The surface this binder covers is a patch of short strands and loops on an AN1-type domain-containing protein from Chloroflexota. It mixes aromatic and aliphatic side chains with serines and charged groups. The binder is a helical miniprotein of 74 residues.

Target sequence: MAGDRCALGGRLRRCKRPPRDTCQYCARPICEEHAYVLEGYDAVCVRPPCTAKHDDLPVHHEYVRGVRLRNRDGLCGFDGCEYSPSFDCSKCGGRFCLRHLSDELYPSVGSRGDAEMAIVCAHCWKRRTIWSKP

Starting binder sequence: QEDEEEIEFLIERLQRLLARLEKGHNEKMIRIFESYLDVLSSLVPRIGNERYNLEVARFIQQVRMILKRFKRRQ

Predicted structure:
């Protein structure tokens, strides 16, 4: 386990408890009191960026499953669209028609702050606000 | 028809991306640009209107020449 104590809490009320695990998203050592999830193989701290990432994964997995089913039928991955796909979303790998893709400046994670052009579906574009935070 | 609509969307996308390239470019932007052009080029033979096809082909040629200039600047 990293560190001598839980890395959560503010400057005035830093946690003093020994850690039970490290957050799988931010790598901070966490105690039971500062864990959002601490069960089985999952360890997630209470920090909003980390809880948002944890909660986003099952939503995203279900979305990708639906897109792949539609792609297997030769359809754009967007629910209800009857057009043939033209391109891959560079984030989820699903195939969409151009009506349901955009070329966006997609942010990178962390302190660099650099953005690079990517062809993305609206779902993956929306998710950037979750996954671009440290 | 679906192909003509796709061509119009591609032209619009290429025009917007060209404006971004003129302000600042990198290898990923150029690759996206090239992928749009490749799909656009593949759609032109499927259109039954020769005048339209020549117009689109001329646009493609103009844009490829501009892209060539950006690639040389690297």
């Amino acid at each position: 386990m990293a560190g001598d104590r839980c890395a959560l809490g503010g400057r005035l009320r830093r946690c003093k408890r020994p850690p039970r695990d490290t957050c799988q998203y931010c790598a901070r050592p966490i105690c039971e009191e500062h864990a959002y999830v601490l069960e089985g193989y999952d360890a997630v701290c209470v920090r909003p960026p980390c809880t948002a990432k944890h909660d986003d994964l099952p939503v995203h997995h279900e979305y990708v499953r639906g897109v792949r089913l539609r792609n297997r039928d030769g359809l754009c991955g967007f629910d209800g669209c009857e057009y043939s796909p033209s391109f891959d979303c560079s984030k989820c790998g699903g195939r969409f028609c151009l009506r349901h893709l955009s070329d966006e400046l997609y942010p990178s994670v962390g302190s660099r702050g650099d953005a690079e052009m990517a062809i993305v579906c609206a779902h993956c574009w929306k998710r950037r606000t979750i996954w671009s935070k440290p | 028809q679906e192909d003509e609509e796709e061509i119009e969307f591609l032209i619009e996308r290429l025009q917007r991306l060209l404006a971004r390239l003129e302000k600042g470019h990198n290898e990923k932007m150029i690759r996206i640009f090239e992928s749009y052009l490749d799909v656009l080029s593949s759609l032109v033979p499927r259109i039954g209107n020769e005048r339209y096809n020549l117009e689109v082909a001329r646009f493609i040629q103009q844009v490829r020449m501009i892209l060539k200039r950006f690639k040389r600047r690297q």

Every structure and outcome here comes from computational prediction, not from a measurement at the bench. Each trial makes an edit to the running best and is compared with it. The starting design cannot be placed on the target with confidence.

Trial 1 changes phenylalanine 9 to isoleucine, in the binder's first helix, and is predicted to be beneficial. With no reliable earlier pose, there are no old contacts to compare. Ile9 rests against the target's Leu98, suggesting that a compact aliphatic side chain fits here better than an aromatic ring. The edit is carried forward.

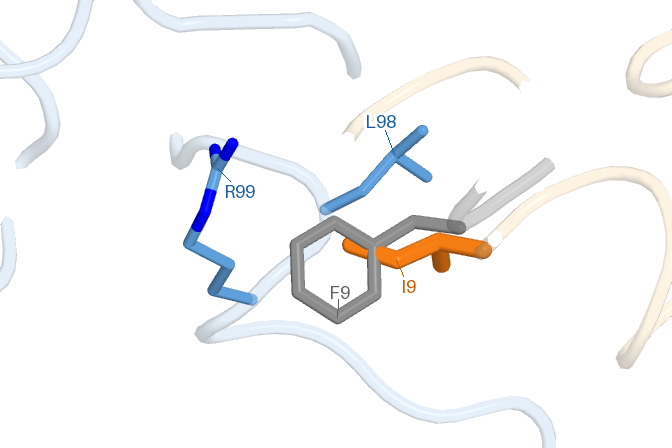
Phenylalanine 9 to isoleucine beside target Leu98 and Arg99, with the old side chain gray, the new one orange and target residues blue. Throughout, dashed lines are the polar contacts of just the one model drawn; a bond that most other predictions lack is treated as absent in the text.

In trial 2, glutamate 2 to glutamine, at the start of the same helix, brings a large predicted gain. Glu2 lies against the target's Tyr83. Gln2 keeps that contact, adds Ser84 and hydrogen bonds to its backbone, plausibly because an amide can donate a hydrogen bond where a carboxylate cannot. Nearby, binder Glu5 gains packing on Tyr83 but loses a salt bridge to target Arg99, and binder Glu6 gains a hydrogen bond to the backbone of target Leu98. Gln2 joins the running best.

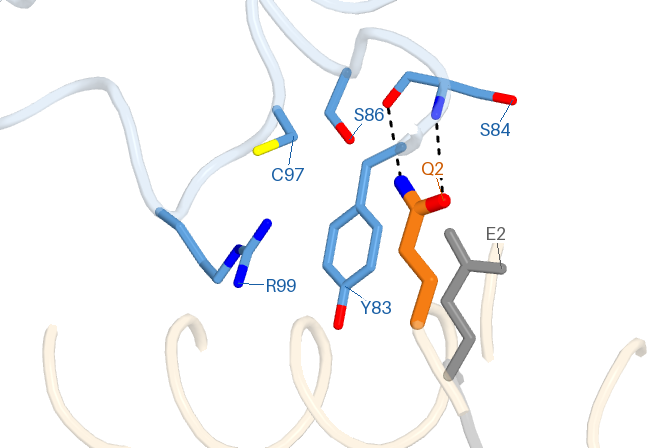
Glutamate 2 to glutamine, with target Tyr83, Ser84, Ser86, Cys97 and Arg99.

Trial 3, isoleucine 9 to glutamate, is expected to give a much weaker binder. In the running best, Ile9 touches both Leu98 and Arg99 of the target, whereas Glu9 touches only Leu98. Binder Glu5 also stops packing on Tyr83 and Arg99, although binder Leu10 picks up target Phe87. The likely cost is a charge pressed against a hydrophobic leucine, with no salt bridge to compensate. Ile9 stays.

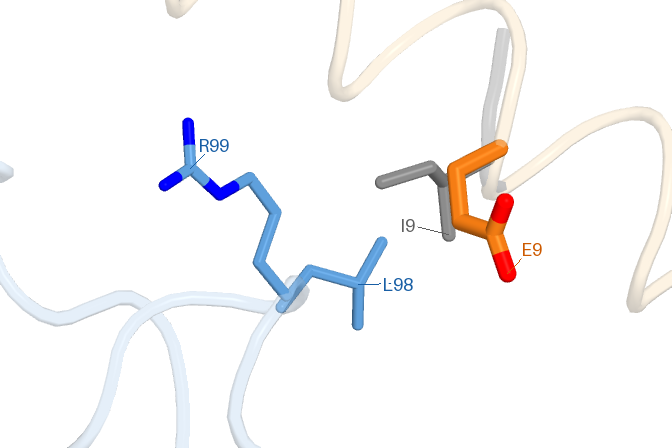
Isoleucine 9 to glutamate, with target Leu98 and Arg99.

With glutamate 5 to lysine, also in the first helix, trial 4 ranks lower. Glu5 hydrogen bonds to the target's Tyr83 and packs against it and Arg99, while Lys5 only grazes Tyr83. Lysine cannot accept a hydrogen bond from the tyrosine hydroxyl, and its positive charge is probably unwelcome beside the arginine. Glu5 is retained.

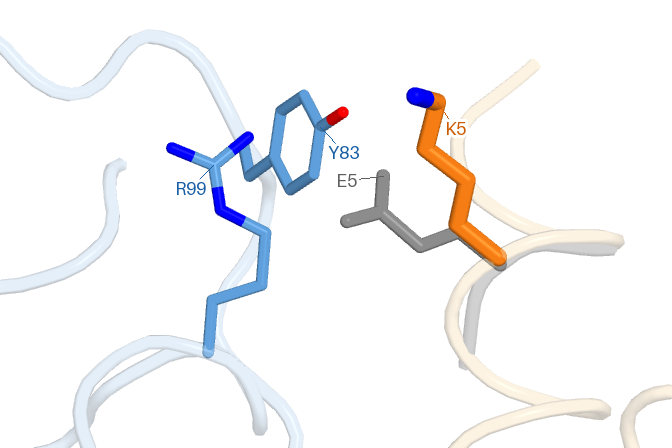
Glutamate 5 to lysine, with target Tyr83 and Arg99.

Trial 5 turns arginine 20 to methionine, late in the first helix, and is predicted to be neutral. Arg20 only brushes the target's Leu105 and Met117, whereas Met20 settles against Met117. Two methionines are compatible partners, but this contact seems too peripheral to matter, and the edit is not kept.

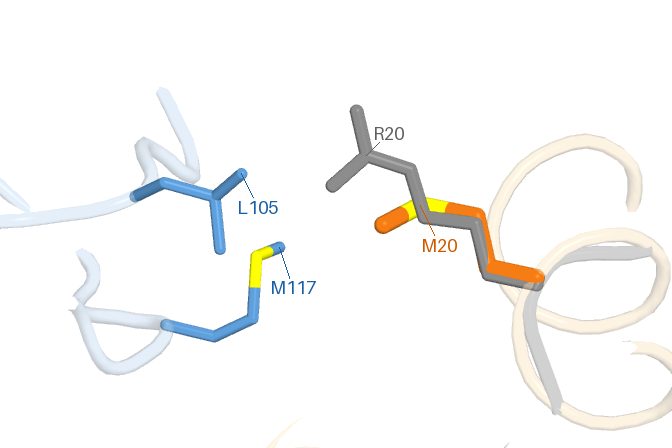
Arginine 20 to methionine, with target Leu105 and Met117.

Histidine 25 to proline, in trial 6, leaves the ranking about the same. Neither residue makes lasting contact with the target from this binder loop, which apparently tolerates proline's restricted backbone. His25 remains.

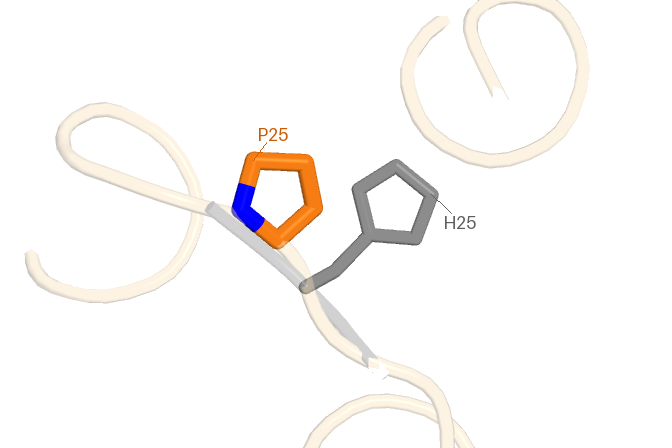
Histidine 25 to proline, with no target residue close enough to draw.

Trial 7 shortens glutamate 6 to aspartate, with little change in predicted affinity. From the first helix, Glu6 hydrogen bonds to the target's Ser86 and the Leu98 backbone, and packs on Leu98. Asp6 keeps the packing but exchanges the hydrogen bonds for a salt bridge to Arg99. Binder Glu5 also pairs with Arg99, while losing its packing on Tyr83. The gains and losses appear to cancel, and Glu6 stays.

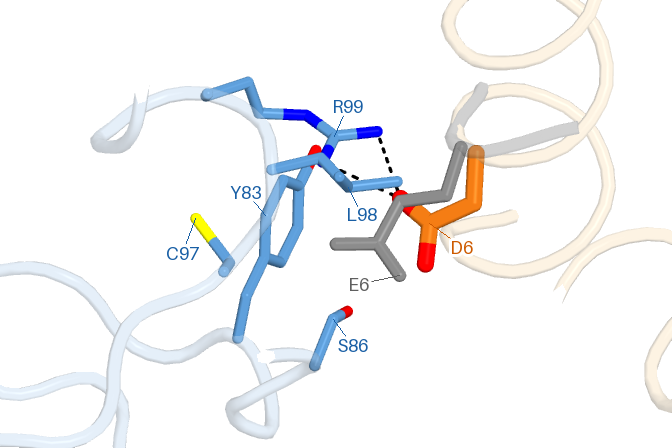
Glutamate 6 to aspartate, with target Tyr83, Ser86, Cys97, Leu98 and Arg99.

In trial 8, valine 39 to lysine, in the binder's second helix, is expected to enhance affinity. Val39 touches only the target's Phe87, while Lys39 lies along both Phe87 and Ser86. No salt bridge appears, so the benefit may come from reach, with lysine's long hydrocarbon stem covering more of this strand. Lys39 is carried forward.

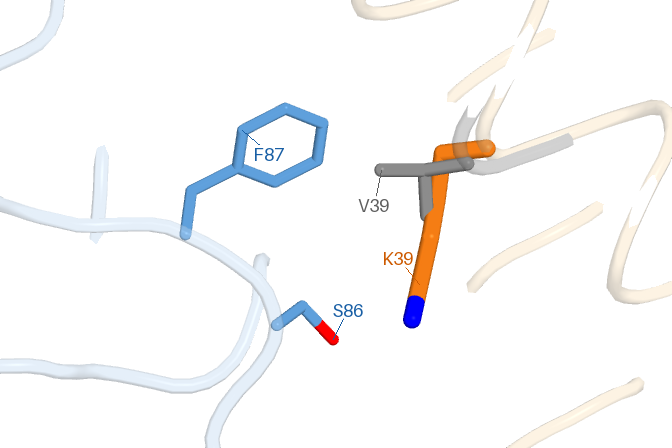
Valine 39 to lysine, with target Ser86 and Phe87.

Trial 9 takes glutamate 27 to glutamine and is predicted to be neutral. Neither side chain engages the target steadily from this early part of the second helix, so removing the charge has no evident partner to affect. The edit is set aside.

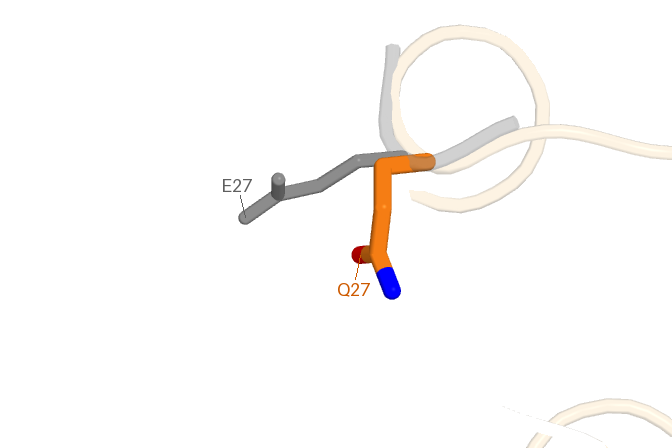
Glutamate 27 to glutamine, with no target residue within drawing range.

Lysine 39 to tyrosine, in trial 10, ranks about level with the running best. Tyr39 keeps lysine's contacts with the target's Ser86 and Phe87 and adds Leu98. That an uncharged ring does as well supports the idea that reach matters more than charge here, though the added contact brings no clear predicted gain. Lys39 remains.

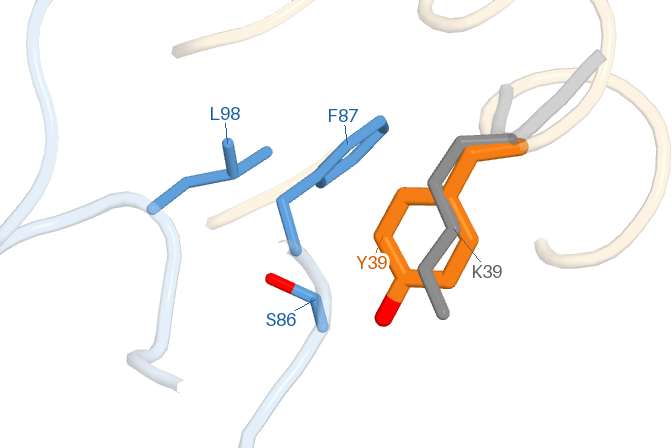
Lysine 39 to tyrosine, with target Ser86, Phe87 and Leu98.

Trial 11 trims glutamate 4 to alanine, and predicted affinity hardly moves. Although it sits between the interface residues Gln2 and Glu5, binder position 4 has no stable target contact with either side chain. Neighbors in a helix point in different directions, which probably explains this. The edit is dropped.

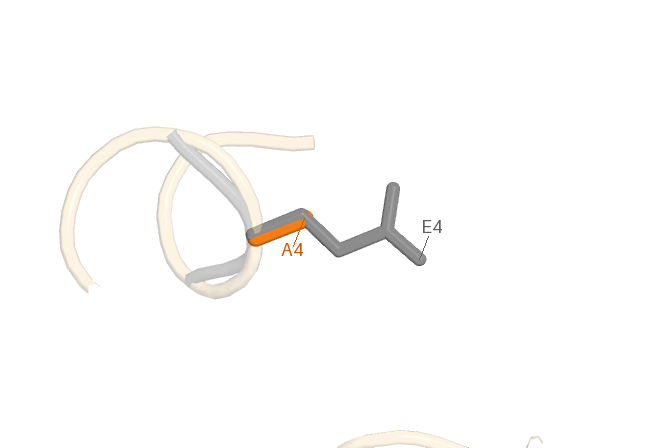
Glutamate 4 to alanine, with no target residue near enough to show.

For trial 12, glutamine 2 to methionine is predicted to be deleterious. Met2 still touches the target's Tyr83 but loses both the packing on Ser84 and the hydrogen bond to its backbone. Binder Glu5 lets go of Tyr83, and Glu6 loses its hydrogen bond to the Leu98 backbone, while a new contact forms between binder Lys28 and target Glu116. Like glutamate, methionine lacks a side-chain donor, which suggests that the amide anchors this end of the helix. Gln2 stays.

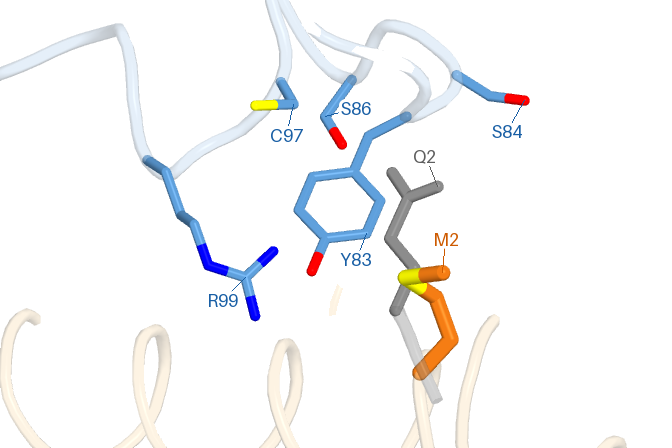
Glutamine 2 to methionine, with target Tyr83, Ser84, Ser86, Cys97 and Arg99.

Trial 13, arginine 46 to isoleucine, comes out about even in the ranking. Neither residue holds a contact with the target from this position late in the second helix. Binder Lys39 slips off target Ser86 without a predicted penalty, a caution against crediting that contact alone for the result of trial 8. Arg46 is retained.

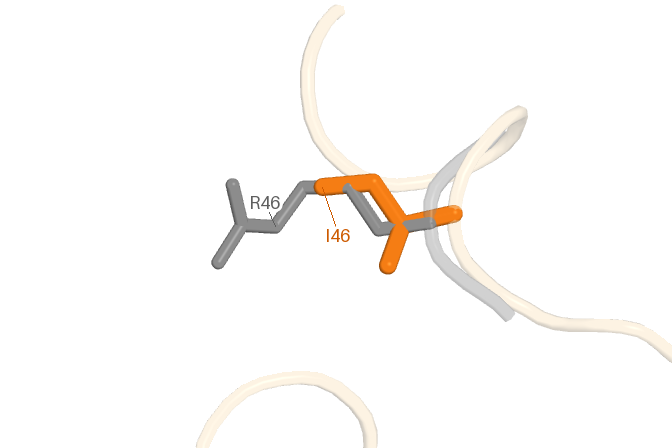
Arginine 46 to isoleucine, with no target residue close enough to draw.

In trial 14, tyrosine 36 to lysine produces a large predicted loss. From the second helix, Tyr36 packs against the target's Phe87, Asp103 and Ile119 and hydrogen bonds to Asp103. Lys36 offers only a salt bridge to Asp103, and binder Arg16 loses its own salt bridge to that aspartate. Gln2 also loses its packing on target Ser84. The ring seems to fill a hydrophobic space while its hydroxyl serves the polar edge, a combination that a charge pair cannot replace. Tyr36 stays.

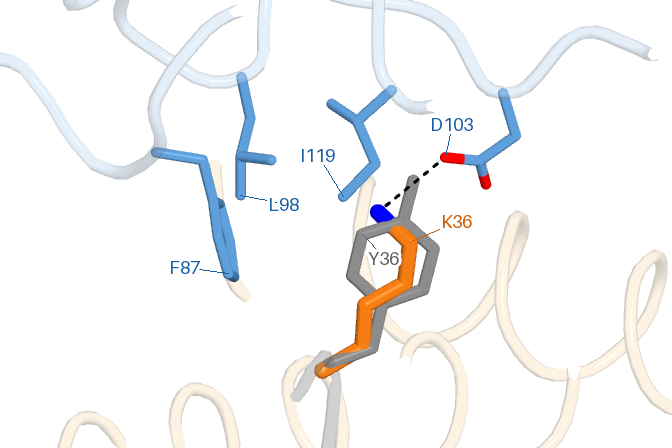
Tyrosine 36 to lysine, with target Phe87, Leu98, Asp103 and Ile119.

Trial 15 changes isoleucine 60 to valine, in the binder's third helix, and is predicted to be neutral. Neither residue has a steady target contact, and the binder seems to tolerate the slightly smaller side chain. The edit is not adopted.

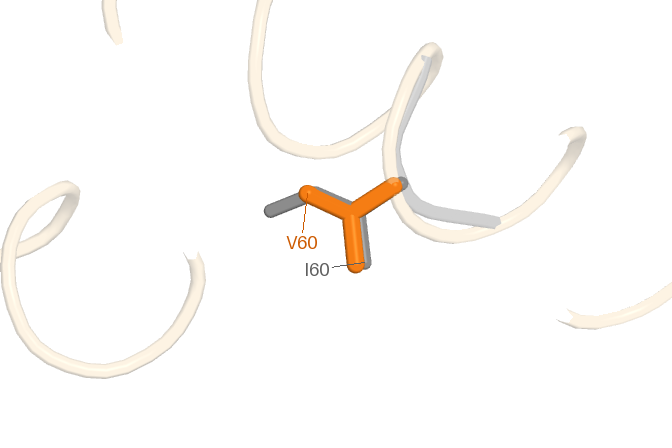
Isoleucine 60 to valine, with no target residue within drawing range.

Glutamate 22 to asparagine, in trial 16, is expected to leave affinity essentially unchanged. This position at the end of the first helix makes no lasting target contact before or after. Distant Gln2 loses its packing on target Ser84, for no reason evident from the contacts. Glu22 remains.

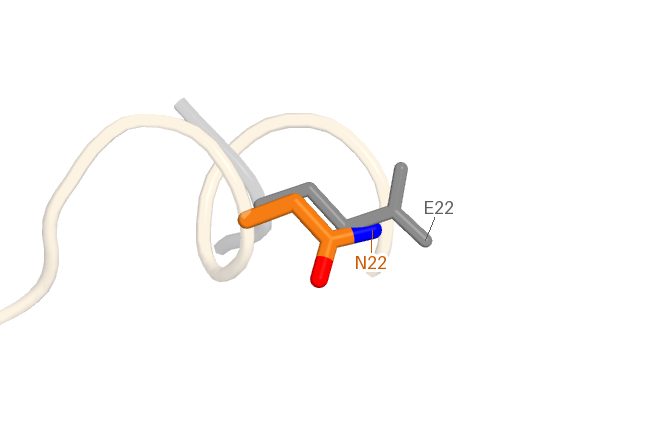
Glutamate 22 to asparagine, with no target residue near enough to show.

The overall best design is the one from trial 8, combining phenylalanine 9 to isoleucine, glutamate 2 to glutamine and valine 39 to lysine. It ranks far higher than the start, and its interface is predicted with confidence.

Final binder sequence: QQDEEEIEILIERLQRLLARLEKGHNEKMIRIFESYLDKLSSLVPRIGNERYNLEVARFIQQVRMILKRFKRRQ

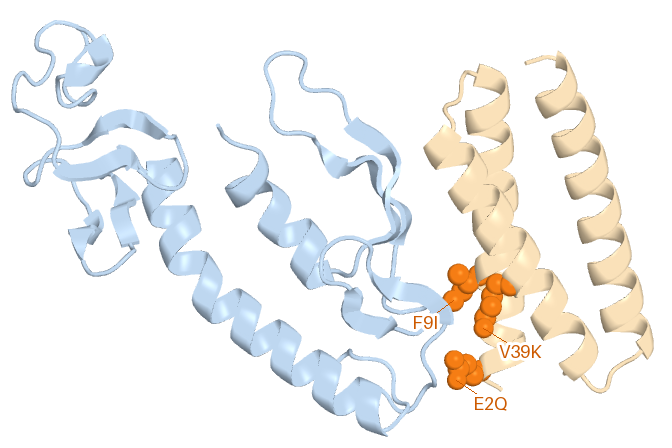
The whole final complex, with the target pale blue, the binder pale orange and side chains that differ from the start as orange spheres.

Along the binder's first helix, the predictions favor an amide at position 2 to hydrogen bond to the target's Ser84 backbone, and glutamate at 5 to meet Tyr83 and Arg99, with which it forms a salt bridge in the final model. Either acidic residue serves at 6, and position 9 suits a compact hydrophobic side chain against Leu98. Along the second helix, they favor tyrosine at 36, among the target's Phe87, Asp103 and Ile119, and a far-reaching side chain such as lysine or tyrosine at 39, over Ser86 and Phe87.

Other binder residues complete the modelled interface but were never varied. Leu10 packs on Leu98, Arg13 hydrogen bonds to the backbone of Leu98 and Leu101, Arg16 pairs with Asp103, Met29 touches Met117, and Ile32 covers Met117, Ala118 and Ile119.

The predictions argue against glutamate or methionine at binder position 2, lysine at 5 or 36, phenylalanine or glutamate at 9, and a side chain as short as valine at 39. Edits at the rim or away from the target make little predicted difference.